# Shaping a minibinder against a Pseudomonas protein

A single tryptophan stands out in a mostly helical site that also holds a histidine and two arginines. The site belongs to the target, an Arm DNA-binding domain-containing protein from Pseudomonas. All structures and binding effects here are model predictions, so experiments might show something different.

Target sequence: MLTERQIRALKPAEKEYTVSDGRSARGEGVLMLRVRPNGTKEFYFQRRKNGRKLKTKLGTWPTMALTEARDRCREEKEIQVEAGTFKELMAAYVAKLKQEGAASAEHVEWSFKHYVSEPFPTLVERPAVLIGPADIRDILAKMIAGGVTTMTNRVRSRLHSAFQSALQQDYNPAPIWSRKIASA

Starting binder, 94 residues: MLTKEQKEEIKETFRKEVKKIRESIKEKGLSKGEGFEWLMEYLEKYFKKEISDIDLSEYNPEIDDIFFEWIKKMFDEDLSDEELVKAMEDILDQ

Co-folded model of the target and the binder:
């Protein structure tokens, strides 16, 4: 566990180095402090997902205090949990359509399973906030390569609606961070 | 969304094509989901050939609900060709 006194005492070295503000549980993130050779000290939130390290810069010490950095990490963790996985985002959208009485909701569910979940089983387990335009293009490209024509546009439209719906579902007390959606 | 003229065009299409549509889906052994995809692709080609202003190339919730509701009736109910045409007419007139 870091303290403000410990941060102030950290000295630059020839190469940058990092110090953690605690232990990381599996899948959880940890607050890190990076000390650059020029003496700059920067907070970032580091987590692992599917074997990848993901880093989010939070701010620079002392402009950002340690307590503020910890609060930002807590917010990051809450957003990741509340946004859920890509699979959960799609399921929530289908549930919304069923609640609204849309007759085609059953087919939307089938199409998400058939064109997204089954071909991309690792992708759908990623946090929804980490899904970007390149991921969507990969899904659509695979459909096109398989000779799908009419349904490719339909799946693109429904994925867009599903992500749009998730942004409108930010009634949770924690804020949902903006993420890039595939351009129309 | 669909105009009165477009609804009448869809009704007439189903009067002409219901037998072929049902036989094609049955012969291919398609599930309900696959049958809907086949239907949408078939109708897109049909309306393009007829130089119709009905456009099925883009997702439209109203249109998709109409055709999927009909697909459900074809799969879930033991209906004749005439009853299936009536079902489409009823769905469009809601």
């Amino acid at each position: 566990m870091l303290t403000e006194r410990q941060i102030r005492a950290l000295k630059p070295a020839e190469k940058e180095y990092t110090v953690s503000d605690g232990r990381s549980a599996r899948g959880e993130g940890v607050l890190m402090l990076r000390v650059r050779p020029n003496g700059t000290k920067e907070f970032y939130f580091q987590r692992r997902k599917n074997g990848r390290k993901l880093k989010t810069k939070l701010g620079t010490w002392p402009t950002m205090a340690l307590t503020e950095a910890r609060d930002r990490c807590r917010e990051e963790k809450e957003i990741q949990v509340e946004a859920g996985t890509f699979k959960e985002l799609m399921a929530a959208y289908v549930a919304k359509l069923k609640q609204e009485g849309a007759a085609s909701a059953e087919h939307v569910e089938w199409s998400f399973k058939h064109y997204v979940s089954e071909p991309f089983p690792t992708l759908v387990e990623r946090p929804a906030v980490l899904i970007g335009p390149a991921d969507i293009r990969d899904i659509l490209a695979k459909m096109i390569a398989g000779g799908v024509t009419t349904m490719t546009n339909r799946v693109r439209s429904r994925l867009h609606s599903a992500f749009q719906s998730a942004l409108q579902q930010d009634y949770n007390p924690a804020p949902i961070w903006s993420r890039k959606i595939a351009s129309a | 969304m669909l105009t009165k003229e477009q609804k009448e065009e869809i009704k007439e299409t189903f009067r002409k094509e219901v037998k072929k549509i049902r036989e094609s889906i049955k012969e291919k052994g398609l599930s309900k989901g696959e049958g809907f995809e086949w239907l949408m692709e078939y109708l897109e080609k049909y309306f393009k050939k007829e130089i119709s202003d009905i456009d099925l190339s883009e997702y439209n919730p109203e249109i998709d609900d109409i055709f999927f509701e009909w697909i459900k009736k074809m799969f879930d109910e033991d209906l004749s060709d005439e009853e299936l045409v009536k079902a489409m007419e009823d769905i469009l007139d809601q």

The binder meets the target with helix 2, helix 3 and a loop. Every change is made in the binder, and each candidate is built from, and compared with, the best design so far.

## The two helices and the loop

In the binder, F36 rests against target H107 and Y59 against target R158, while P61 has no stable partner. Are F36Q, Y59Q and P61D together good or bad for binding?

Result: Bad, by prediction, and they are dropped. The model cannot place this candidate reliably. Losing two aromatic contacts may matter, but no single change can be blamed.

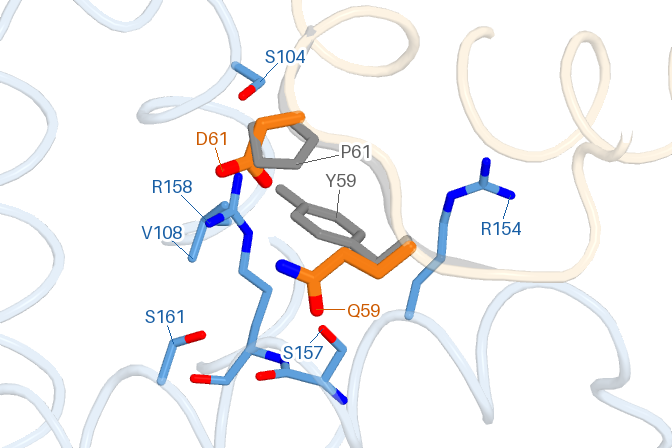
Y59Q and P61D are overlaid on the earlier pose, with old side chains gray, new ones orange, and target residues, including R154 and R158, blue. Each close-up shows one of several predicted models, with close polar atoms joined by dashes; the description keeps to bonds found in a majority of the models.

K72, on helix 3, grazes target A103 and E106. Does K72N make a tighter or a looser binder?

Result: Tighter, the model predicts, and K72N is kept. Asparagine grazes the same residues, so the contacts do not explain the gain.

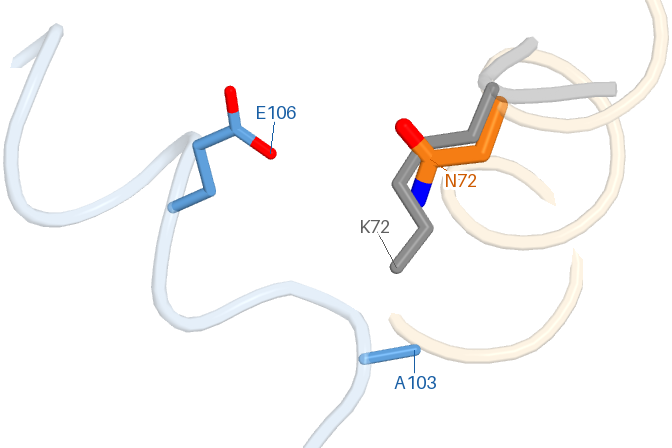
K72N is shown with target A103 and E106.

E41, on helix 2, lightly touches target T149 and T150. What happens to binding with E41G?

Result: Predicted binding decreases, so E41 stays. Glycine only brushes T150, and binder S57 loses its backbone hydrogen bond to target N153. Glycine's flexibility may unsettle the helix.

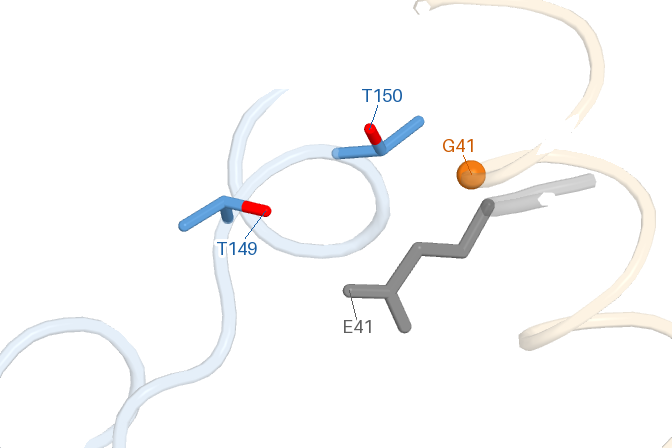
E41G is shown with target T149 and T150.

Loop residue L56 hydrogen-bonds to target R154 through its backbone. What does L56F do to affinity?

Result: It lowers predicted affinity and is discarded. The backbone bond survives, binder M40 and E58 gain contacts with R154, and binder E41 meets target T150, but binder E44 loses its hydrogen bond to T150. The bulky ring may shift the fit unfavorably.

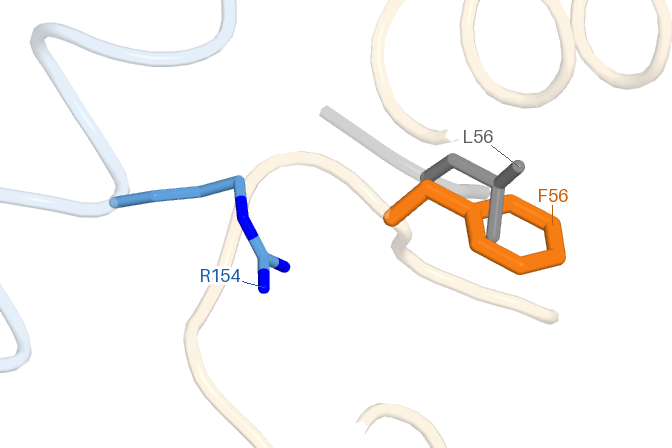
L56F is shown with target R154.

## Around the target's histidine and tryptophan

F36, on helix 2, lies against target H107. What is the binding outcome of F36Y?

Result: No meaningful shift is predicted, and the change is not adopted here. Tyrosine keeps the H107 contact, suggesting that either ring serves. New hydrogen bonds, from the binder's G33 backbone to H107 and its E41 to target T149, bring no net benefit.

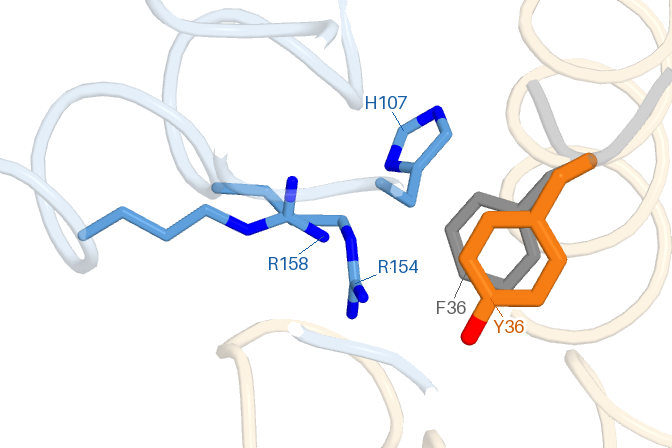
F36Y is shown with target H107, R154 and R158.

Binder G33 scarcely reaches target H107 and W110. Is G33Y good or bad for binding?

Result: Good, in the model, and G33Y is carried forward. Tyrosine packs against target E106, H107 and W110 and hydrogen-bonds to E106, while binder E37 gains a bond to H107. The ring probably fills space that glycine leaves empty.

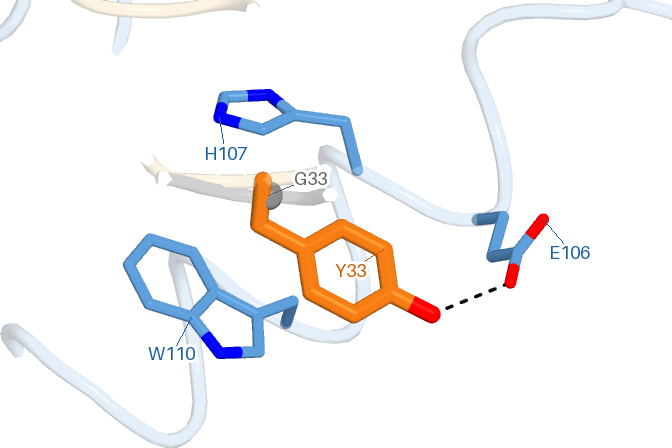
G33Y is shown with target E106, H107 and W110.

## Along binder helix 3

Binder P61 makes no lasting contact with the target. Is the P61E candidate a tighter or a looser binder?

Result: Neither; predicted affinity about matches the best design so far, which stands. Glutamate lands near target E100, where like charges may cancel any benefit, and binder E34 loses contact with target W110.

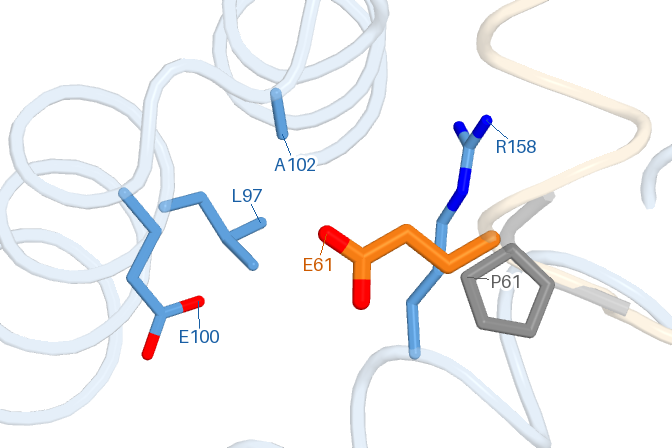
P61E is shown with target L97, E100, A102 and R158.

Binder D65 sits against target A102 and A103, hydrogen-bonding to target S104 and to the backbone of A103 and S104. What happens to binding with D65R?

Result: Predicted binding decreases sharply, and D65 stays. Arginine touches A103 but makes none of those bonds, and binder E44 loses its bond to target T150. A short carboxylate can accept bonds from backbone amides and serine, a role that a long, positive donor probably cannot fill.

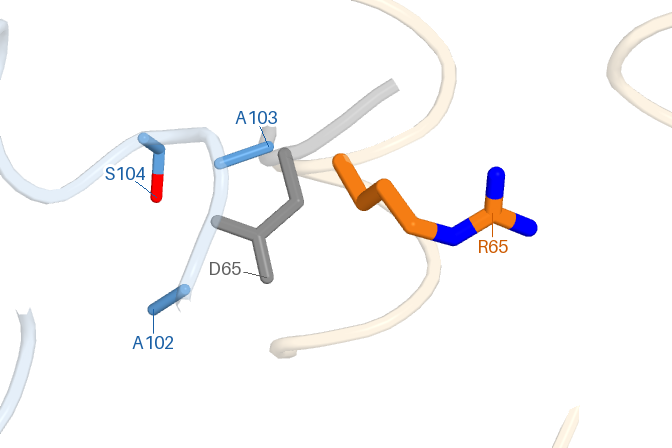
D65R is shown with target A102, A103 and S104.

Binder F68 presses against target S104, E106 and H107. What does F68A do to affinity?

Result: It raises predicted affinity and is kept. Alanine nestles against target A103 and S104. Binder N72 now hydrogen-bonds to H107 and the A103 backbone, and binder K32 reaches H107, although binder E37 leaves H107 and binder D65 loses its A103 bond. Removing the ring may let helix 3 settle closer.

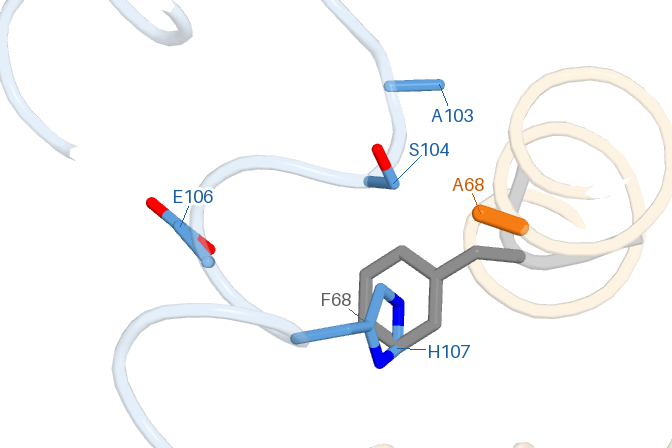
F68A is shown with target A103, S104, E106 and H107.

## Around the target's arginines and threonines

Binder F36 touches target H107, binder Y59 lies against target S157 and R158 and hydrogen-bonds to the latter, and binder P61 still lacks a steady partner. What is the binding outcome of combining F36Y, Y59P and P61E?

Result: A predicted improvement, and all three are kept. Y36 stays on H107, and P59 fits against target N153, R154 and S157. E61 forms a salt bridge with R158 and hydrogen bonds with target Y93 and S161. F36Y and P61E are each neutral alone in earlier designs, so proline may reshape the loop to position the glutamate, but no candidate isolates Y59P.

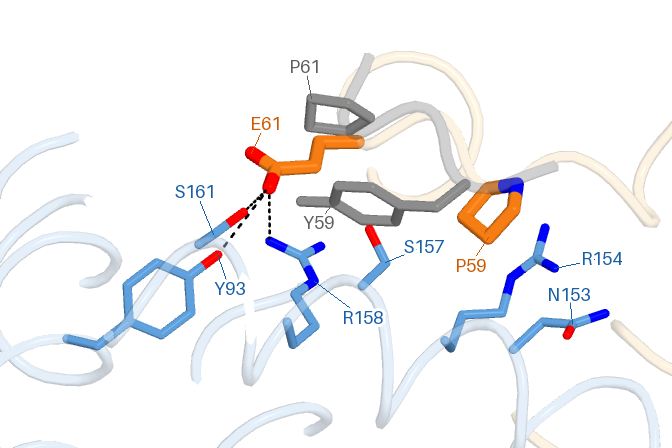
Y59P and P61E are shown with target Y93, N153, R154, S157, R158 and S161.

E44, on helix 2, hydrogen-bonds to target T150. Is E44K good or bad for binding?

Result: Neither good nor bad, as modelled, so E44 remains. Lysine also bonds to T150, plausibly because a threonine hydroxyl can both donate and accept hydrogen bonds.

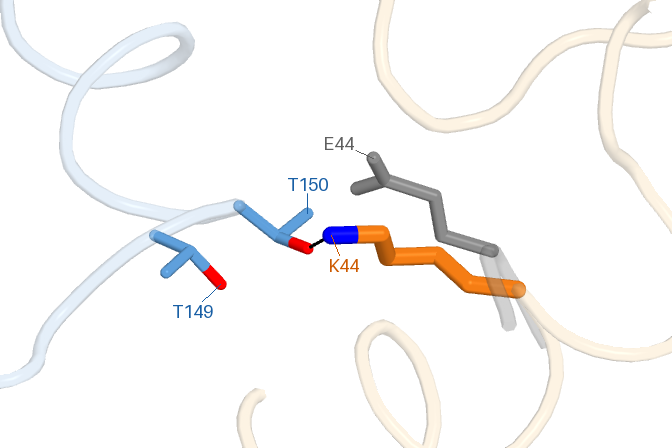
E44K is shown with target T149 and T150.

Binder Y33 covers target E106, H107 and W110, binder D64 forms a salt bridge with target R154, and binder N72 bonds to target H107 and the A103 backbone. Do Y33T, D64E and N72D together give a tighter or a looser binder?

Result: Looser, by prediction, and none is kept. E64 bridges to both target R154 and R158, but T33 retains only W110, and D72 loses the A103 bond. Those losses may outweigh the extra salt bridge, though the effects cannot be separated.

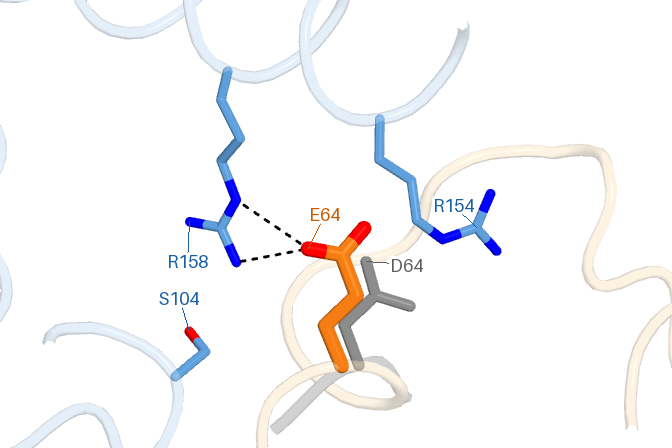
D64E is shown with target S104, R154 and R158.

## The binder's loop and flanking contacts

Binder S57 uses its backbone to hydrogen-bond to target N153. What happens to binding with S57I?

Result: Predicted binding stays put, and S57 is retained. Isoleucine keeps that bond and adds one to target R154. Both use the backbone, which may be why the side chain matters little.

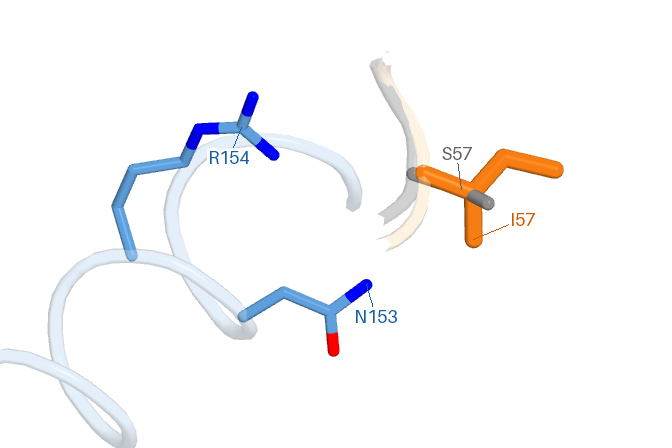
S57I is shown with target N153 and R154.

Binder E58 makes only glancing contact with target R154. What does E58T do to affinity?

Result: It leaves computed affinity essentially unchanged and is set aside. Threonine makes equally slight contact, suggesting a peripheral position.

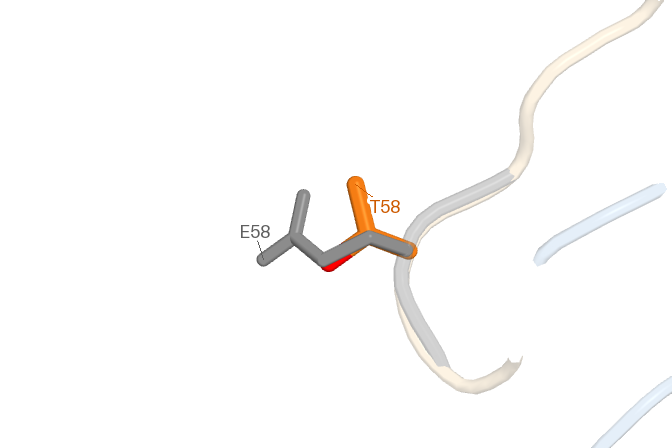
E58T is shown with no target residue near enough to draw.

Binder E44 bonds to target T150, the binder's L56 backbone to target R154, and binder D65 to target S104. What is the binding outcome of E44D, L56Q and D65L together?

Result: A large predicted reduction, and all are dropped. Each of those bonds disappears, and binder E61 loses its hold on target Y93 and R158. Leucine's side chain cannot hydrogen-bond, which echoes the losses with D65R, but the other changes may contribute.

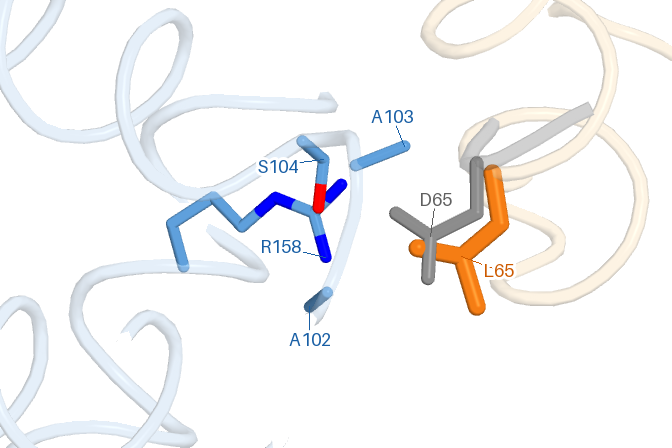
D65L is shown with target A102, A103, S104 and R158.

Binder L56 still holds target R154 through its backbone. Is L56I good or bad for binding?

Result: Neither, the model suggests, and L56 stays. The backbone bond persists, as it does with phenylalanine, so isoleucine is probably better tolerated because it resembles leucine in size and character.

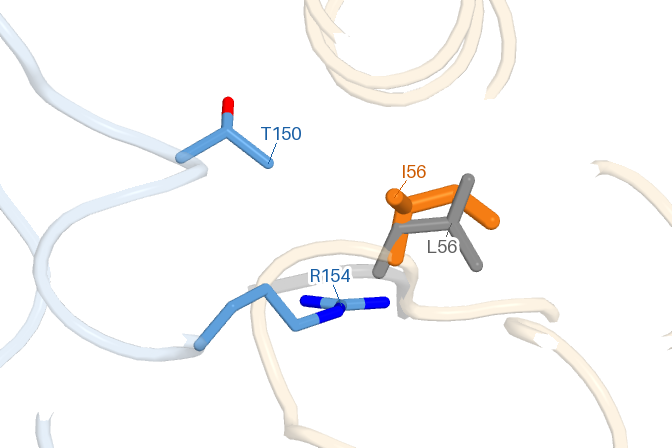
L56I is shown with target T150 and R154.

## The whole interface

The best design overall is the candidate that adds F36Y, Y59P and P61E to K72N, G33Y and F68A. It is predicted to bind far better than the start, and its interface is modelled with confidence.

Final sequence: MLTKEQKEEIKETFRKEVKKIRESIKEKGLSKYEGYEWLMEYLEKYFKKEISDIDLSEPNEEIDDIFAEWINKMFDEDLSDEELVKAMEDILDQ

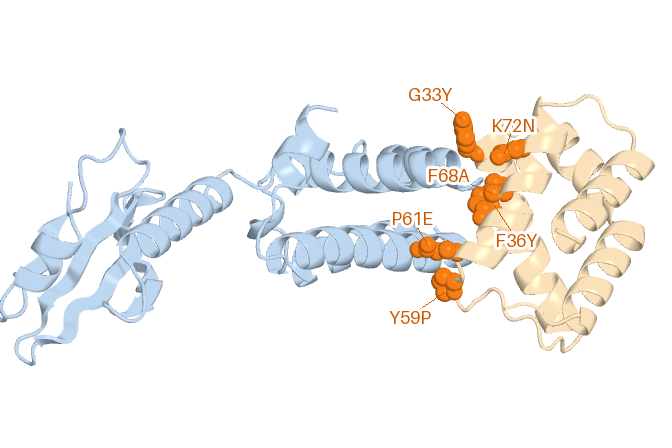
The final complex is shown with the target pale blue, the binder pale orange, and side chains that differ from the start as orange spheres.

On binder helix 2, the predictions favor tyrosine at 33 across target E106, H107 and W110, and phenylalanine or tyrosine at 36. Binder E37 engages target W110, Y115 and M151, while glutamate or lysine at 44 can bond to target T150.

On helix 3, they favor aspartate at 65 for target S104, a small alanine at 68, and asparagine at 72 for target A103 and H107. Binder E61 and D64 pair with target R158 and R154 respectively, with E61 favored only in the combination that includes P59. Loop positions 56 and 57 contribute backbone bonds, with leucine or isoleucine suiting 56.

The predictions argue against glycine at 41, phenylalanine at 56 and, most strongly, giving up the hydrogen bonds of binder D65.